User: The target is a polyketide cyclase from Pseudomonadota: MELRTEIEIHAPAAIVWRVLTDTAEYPKWNPLIAGISGDLNAGSQIEVAFYKGDGSHRLLRPVVQQVEPGRYLSWKGHLWIPGLYHGEHGFEIRPSPRGGIHFIHRAMFGGLLLPVLRHKLRAVTLPGFRAMNRMVKDRAETMAMA

The starting minibinder is: QEELSVDEIIEALYEMLKDYDVEDVEDSYNELVDILGDDDSDEDARELMRAFYKIVEAVKKRAEEAQ

Predicted starting complex, target first:
């Protein structure tokens, strides 16, 4: 199952990439991801902290899948038991015909439990992605004006 | 392709989990609880979670008996 959101950002791809990869700054602006620890290199295991509604964090230890500066960043979720549930979280930056970029924020979910989880995953994931996308946009456009 | 029914998923879940260590089964259950949260208006999700909980208890009991 693919979940996909998109937003137009009126800033250079390099600035949007900087917002995504300056992970030390995430606590200041990111409403979805509280932080990322580790190296954003393909094949590296990182720790990603997502906000839970109670002030705590859900910690995942995915493996970085793709890193293409100014274009593409993705990681795939680590599974405790193979085949139950897995997810890939990805960001893509594309040129916009109107100037600036299209920012694509997507997730790919699979596994045995997906048919039971798909409604909840859609209901939680899409609003969270849209909230983060707006903050990436606002931060990148502010930086571009400076 | 047709998706599995919740009953078919529960049967497959038992077959996958019965041979795993208690810790792995418990950690998977707890992750699923976190994903689904406390608001479970979804009847299929409630049925899955009840079944998963029973599997966790059975795996724990088997591990205690093997010690």
């Amino acid at each position: 199952m693919e979940l996909r959101t998109e937003i137009e950002i009126h800033a250079p791809a390099a600035i949007v990439w900087r917002v995504l990869t300056d992970t030390a700054e995430y606590p200041k602006w990111n409403p979805l991801i509280a932080g990322i620890s580790g190296d954003l290199n393909a094949g590296s295991q990182i720790e990603v902290a997502f906000y839970k509604g109670d002030g705590s964090h859900r910690l995942l230890r995915p493996v970085v899948q793709q890193v293409e500066p100014g274009r593409y960043l993705s990681w795939k979720g680590h599974l405790w038991i193979p085949g139950l549930y897995h997810g890939e979280h990805g960001f893509e930056i594309r040129p916009s015909p109107r100037g600036g970029i299209h920012f694509i924020h997507r997730a790919m979910f699979g596994g045995l439990l997906l048919p039971v989880l798909r409604h909840k995953l859609r209901a939680v994931t899409l609003p969270g992605f849209r909230a983060m996308n707006r903050m990436v946009k606002d931060r990148a456009e502010t930086m571009a004006m400076a | 392709q047709e998706e599995l029914s919740v009953d078919e998923i529960i049967e497959a879940l038992y077959e996958m989990l019965k041979d795993y260590d208690v810790e792995d089964v418990e950690d998977s259950y707890n992750e699923l609880v976190d994903i689904l949260g406390d608001d479970d208006s979804d009847e299929d999700a409630r049925e899955l979670m009840r079944a998963f909980y029973k599997i966790v208890e059975a795996v724990k009991k088997r591990a205690e008996e093997a010690q």

Where do they meet?

Reply: The binder's three helices cover a largely hydrophobic patch, formed by target loop residues L79 to Y85, L112 and L113, and the helical stretch P115 to K120. Target K52 and R58, on strands, add positive charge. The structures and the direction of every binding change are computational predictions, unconfirmed by measurement. Each mutant is compared with the reference, the best design so far.

User: Explain what L48→A does to binding.

Reply: Binder L48, on helix 3, rests against target L113 and V116. The change is predicted to impair binding, so the start remains the reference. No reliable bound arrangement emerges; alanine may be too small to cover this spot.

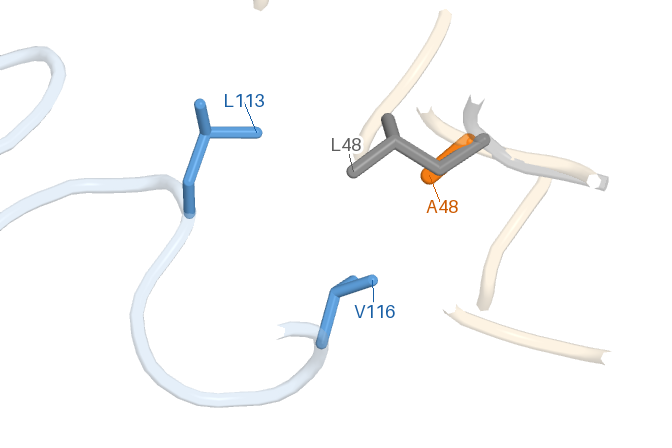
L48→A beside target L113 and V116, with the old side chain gray, the new one orange and target residues blue. In every panel, a dashed line is a polar contact in that particular model; the description keeps to bonds found in a majority of the models.

User: Is M16→F + L17→K + L32→G an upgrade or a downgrade?

Reply: On binder helix 1, M16 touches target G83, L84 and L112, and L17 touches target I81. On helix 2, L32 meets target L113 and L117. The prediction is a large downgrade, and the mutant is dropped. Its placement is uncertain. Adding charge and removing a hydrophobic side chain could both hurt, but no single change can be blamed.

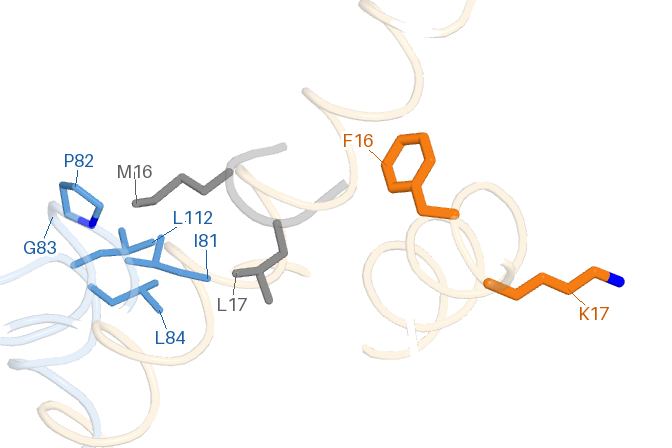
M16→F + L17→K, overlaid on the reference pose, near target I81 to L84 and L112.

User: If L48→V were made, would binding suffer?

Reply: This again replaces the leucine against target L113 and V116. No, predicted binding improves, and this becomes the reference. Valine keeps target V116, while binder L32 gains target L79. Given the alanine result, the position seems to suit an intermediate hydrophobic size, perhaps letting the neighboring helix settle closer.

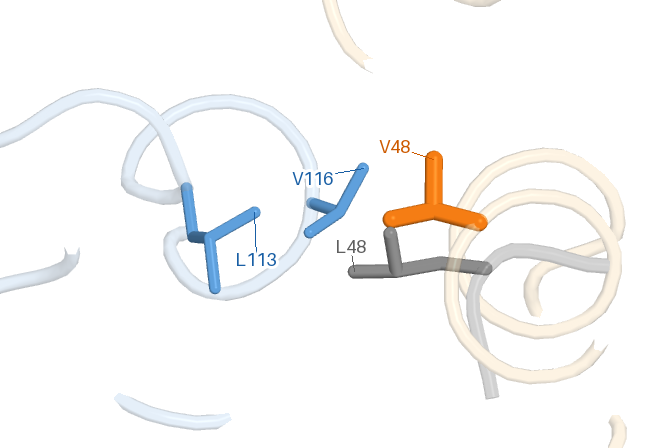
L48→V beside target L113 and V116.

User: Evaluate I9→L + L17→H: better binder, worse binder, or equivalent?

Reply: On helix 1, binder I9 contacts target L112 and P115, and L17 now contacts target I81 and L84. A far worse binder is predicted, so the reference stands. The mutant cannot be placed with confidence. Altered branching at position 9 or a polar ring at 17 might spoil the fit.

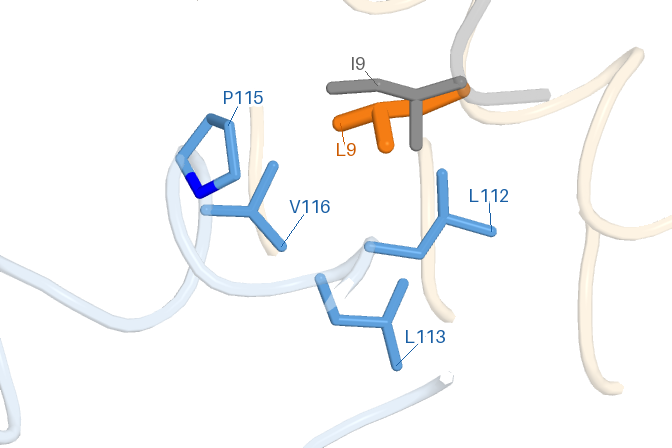
I9→L beside target L112, L113, P115 and V116.

User: What does I35→M do to binding?

Reply: Binder I35, on helix 2, lies against target Y85. The change enhances predicted binding and joins V48 in the reference. Methionine keeps target Y85 and also reaches R58, probably because its longer, flexible chain can lie along the arginine's nonpolar stem.

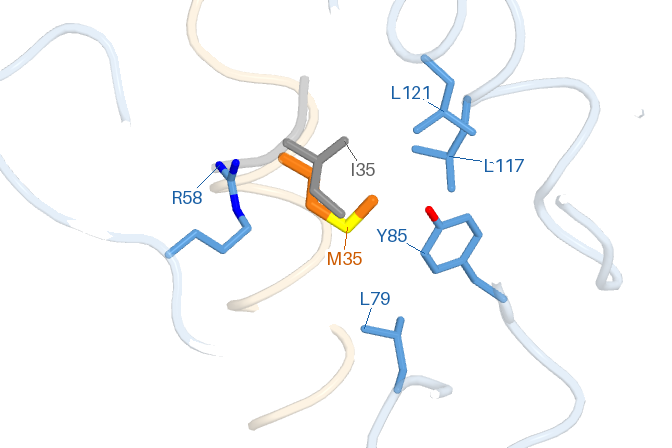
I35→M among target R58, L79, Y85, L117 and L121.

User: Would S28→M be an upgrade or a downgrade?

Reply: Binder S28, on helix 2, only grazes target L79, W80, I81 and L84. Neither: it is a predicted sideways move and is not kept. Methionine meets target W80, as do binder E31 and F32's predecessor at this stage, L32, but helix 1 loses contacts with target I81, L84 and L112. The gains and losses may cancel.

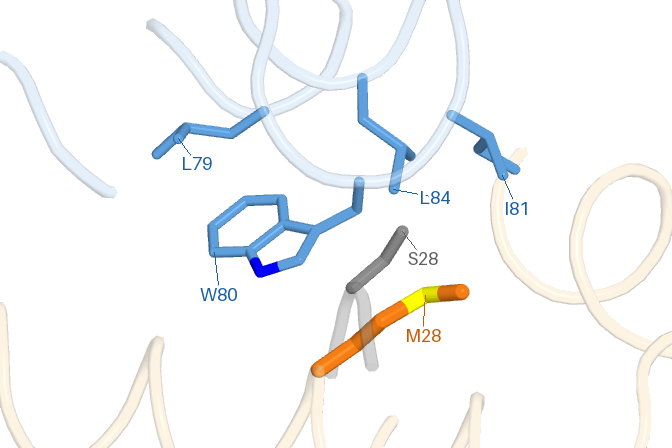
S28→M beside target L79, W80, I81 and L84.

User: Would binding suffer with M16→K + E31→D?

Reply: Binder M16 touches target I81, G83, L84 and L112; E31, on helix 2, forms a salt bridge with target R58 and touches L79. No, binding is expected to hold steady, and the reference stays. Lysine keeps those neighbors except target L112, plausibly through its hydrocarbon stem. Aspartate retains the bridge and trades target L79 for packing and a hydrogen bond with W80.

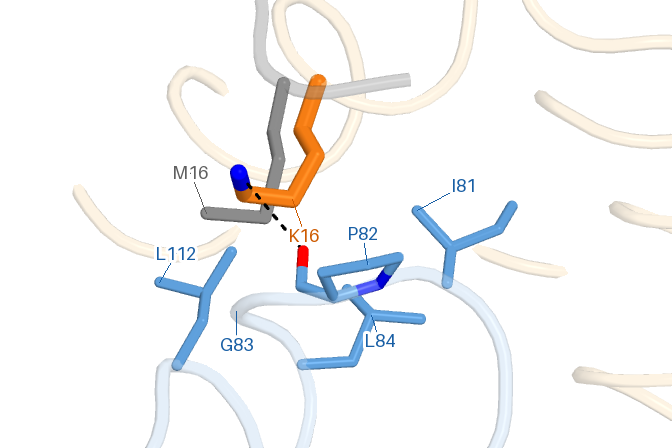
M16→K near target I81 to L84 and L112.

User: Is L17→V better, worse or equivalent?

Reply: Binder L17 sits against target I81 and L84. The mutant is computed to be equivalent and is not adopted. Valine reaches both, so a smaller hydrophobic group seems sufficient, although binder L13 loses target L112 and binder F52 loses target L113.

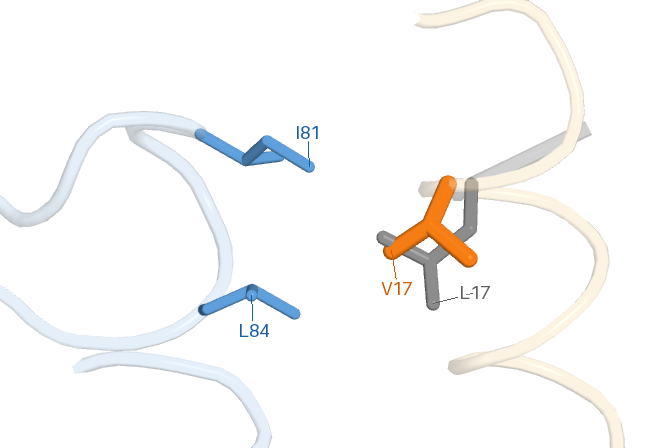
L17→V beside target I81 and L84.

User: Explain the effect of I9→A + L13→N + L36→E.

Reply: On helix 1, binder I9 covers target L112 and P115, and L13 also meets target L112. On helix 2, L36 touches target L117. The changes severely impair predicted binding and are discarded. No dependable pose results. Each shrinks a hydrophobic contact residue or makes it polar, a likely cost, though their shares are unknown.

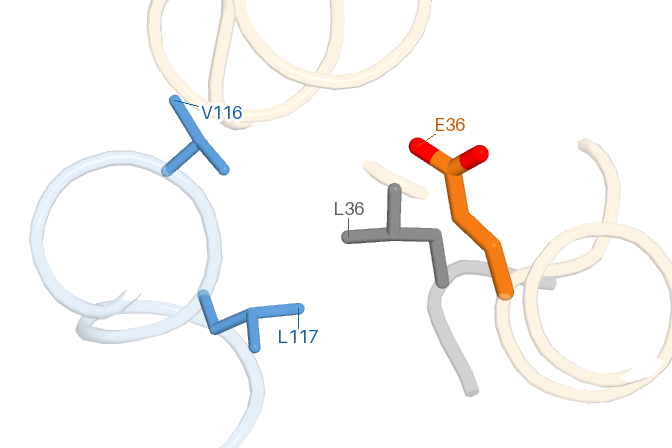
L36→E, overlaid on the reference pose, near target V116 and L117.

User: Upgrade or downgrade: M16→K + L32→F?

Reply: Binder M16 contacts target I81, G83, L84 and L112, while binder L32 contacts target L79, L113 and L117. It is a predicted upgrade, and both changes enter the reference. Lysine again lets go of target L112. Phenylalanine spans target W80, L113, V116 and L117. Binder S28 and E31 also gain target W80, and S28 hydrogen-bonds to the target I81 backbone, though some other helix 2 contacts lapse.

The aromatic ring plausibly fills the space between the target's loop and helix. M16→K made little difference alongside E31→D, which points toward phenylalanine, but neither is tested alone.

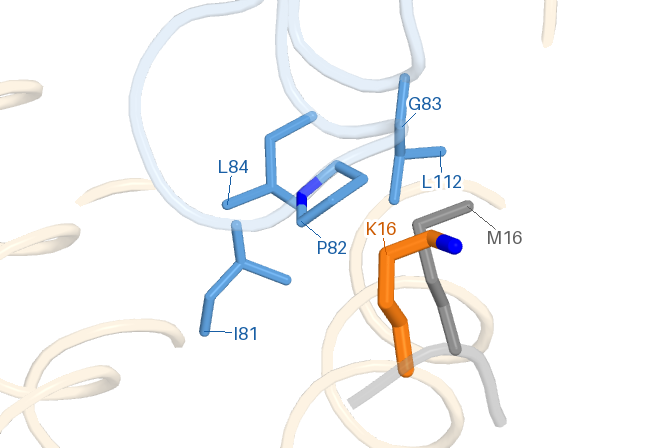
M16→K beside target I81, P82, G83, L84 and L112.

User: If L17→V were made now, would binding suffer?

Reply: Binder L17 still touches target I81 and L84. No, modelled binding holds steady, and leucine stays. Valine keeps both partners, again suggesting tolerance for a smaller group. Binder L13 shifts from target L112 to L84, and binder S28 loses its hold on target W80 and I81.

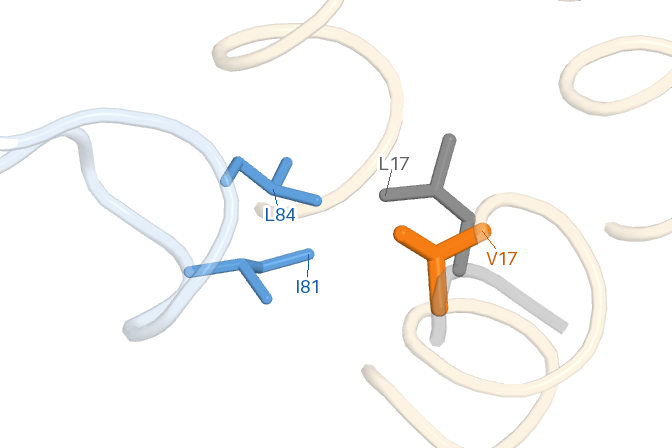
L17→V next to target I81 and L84.

User: Evaluate L4→P: better, worse or equivalent?

Reply: Binder L4, in the opening loop, just brushes target L112. Predicted binding is equivalent, so the reference is unchanged. Proline settles against target P115, but this contact may be too peripheral to matter.

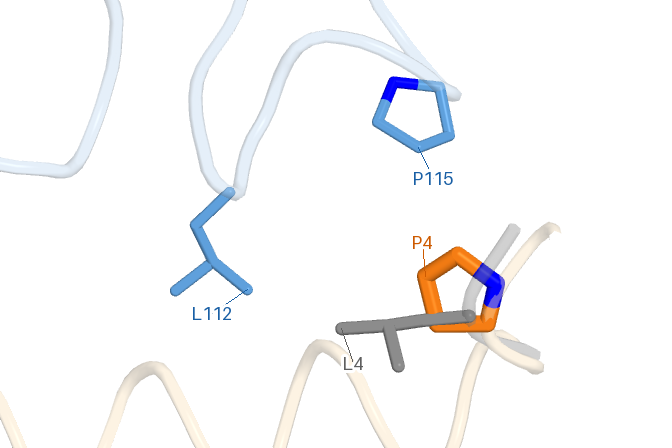
L4→P beside target L112 and P115.

User: How does I9→M + S28→I + D42→M affect binding?

Reply: Binder I9 touches target L112 and P115; S28 touches target W80 and hydrogen-bonds to the I81 backbone; binder loop residue D42 skims target V116. The combination impairs predicted binding and is set aside. M9 adds target V116, I28 keeps target W80 without the hydrogen bond, and M42 grazes target P115. Binder E3 loses its salt bridge to target R118, and binder L17 and D24 lose target I81. These losses may outweigh the gains, with no single change identifiable as the cause.

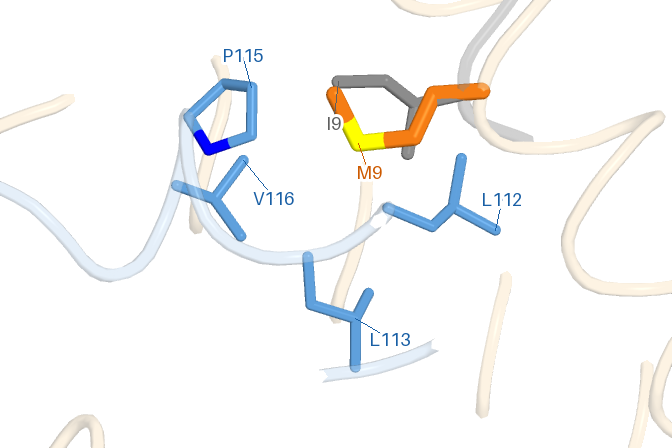
I9→M among target L112, L113, P115 and V116.

User: Is D34→E a step up or down?

Reply: Binder D34, on helix 2, forms salt bridges with target K52 and R58. Neither: the computed move is sideways, and aspartate stays. Glutamate makes the same bridges, suggesting that charge matters more than length here.

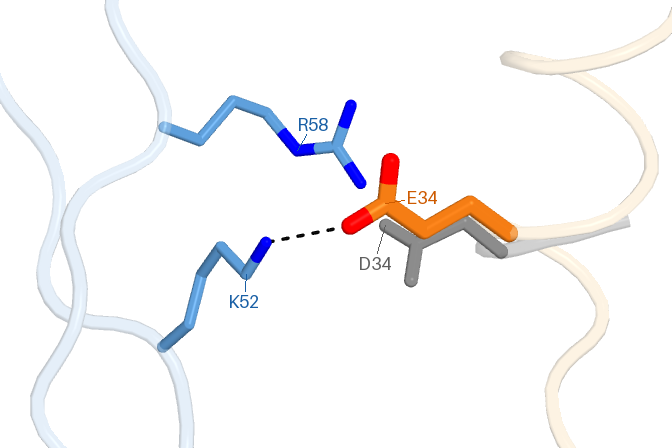
D34→E beside target K52 and R58.

User: Would L36→H + D42→E hurt binding?

Reply: Binder L36 leans on target L117, and D42 hardly reaches target V116. Yes, binding is predicted to suffer, so neither is kept. Histidine contacts target V116 and L117 and hydrogen-bonds to their backbone, glutamate meets target H119, and binder D38 gains a salt bridge to target K120. These added contacts do not explain the decline, though partly burying a polar histidine could be costly.

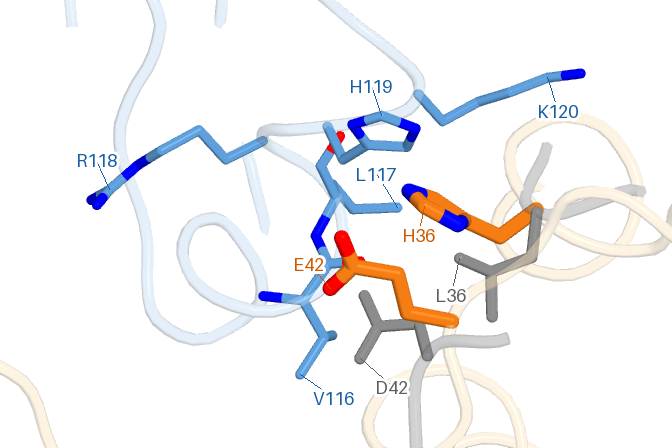
L36→H + D42→E along target V116 to K120.

User: Does E15→Q give a better, worse or equivalent binder?

Reply: Binder E15, on helix 1, has no lasting contact with the target. An equivalent binder is predicted, and the reference stands. Glutamine makes none either, which probably explains the indifference.

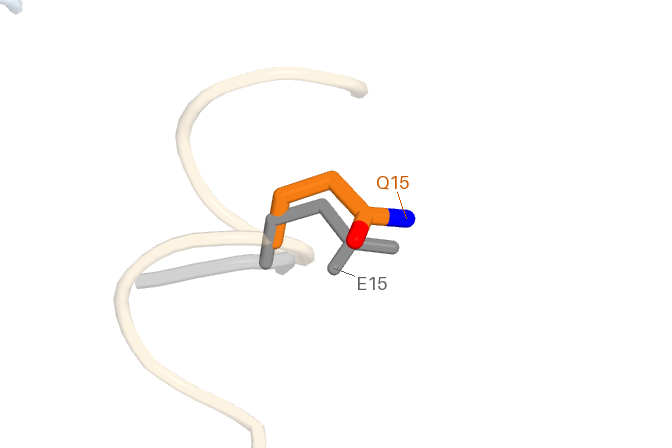
E15→Q, with no target residue close enough to draw.

User: Explain what E2→P + S28→M + D34→E does to binding.

Reply: Binder E2, in the opening loop, has no stable target partner. S28 meets target W80 and the I81 backbone, and D34 pairs with target K52 and R58. Together the changes enhance predicted binding, and all are carried forward. P2 stays free, M28 lies against target W80 and I81, and E34 keeps the bridges. Binder K16 gains target L112, M35 gains target L79, and E31 hydrogen-bonds to target W80, while D24 loses target I81.

Alone, S28→M made little difference in an earlier reference, as did D34→E in this one, and E2→P is never isolated. The benefit may depend on the combination.

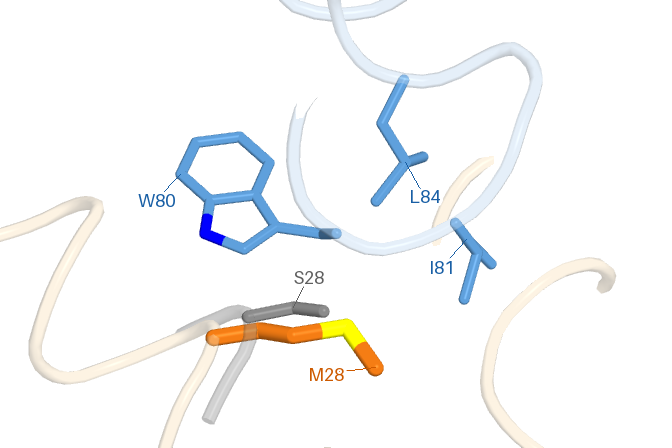
S28→M beside target W80, I81 and L84.

User: Which design is best overall?

Reply: It is that last mutant: QPELSVDEIIEALYEKLKDYDVEDVEDMYNEFVEMLGDDDSDEDAREVMRAFYKIVEAVKKRAEEAQ

It carries E2→P + M16→K + S28→M + L32→F + D34→E + I35→M + L48→V. It is predicted to bind far better than the start, with a confidently modelled interface.

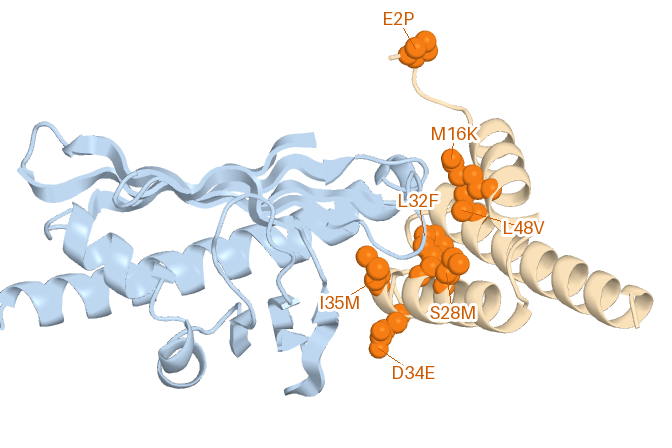
The final complex, with the target pale blue, the binder pale orange and side chains that differ from the start as orange spheres.

User: What does this target want from a binder?

Reply: The predictions favor a hydrophobic center on binder helix 2: aromatic F32 spanning target W80, L113, V116 and L117, flexible M35 reaching target R58 and Y85, and L36 on target L117. M28 fits against target W80 and I81, though it brings no clear gain alone. Alongside, acidic side chains at binder positions 31 and 34 pair with target R58, and position 34 also with target K52. On helix 3, position 48 favors valine against target V116 over leucine or alanine.

On helix 1, the favored design keeps nonpolar I9, A12 and L13 around target L112, and L17, with nearby Y20, on target I81. Position 17 tolerates valine, and position 16 accepts the long chain of methionine or lysine. At the edge, binder E3 pairs with target R118.

The predictions argue against tiny or polar replacements across binder positions 9, 13, 17, 32 and 36, although that evidence comes from combined changes. They also caution against judging by added contacts, which can accompany unchanged or weaker predicted binding.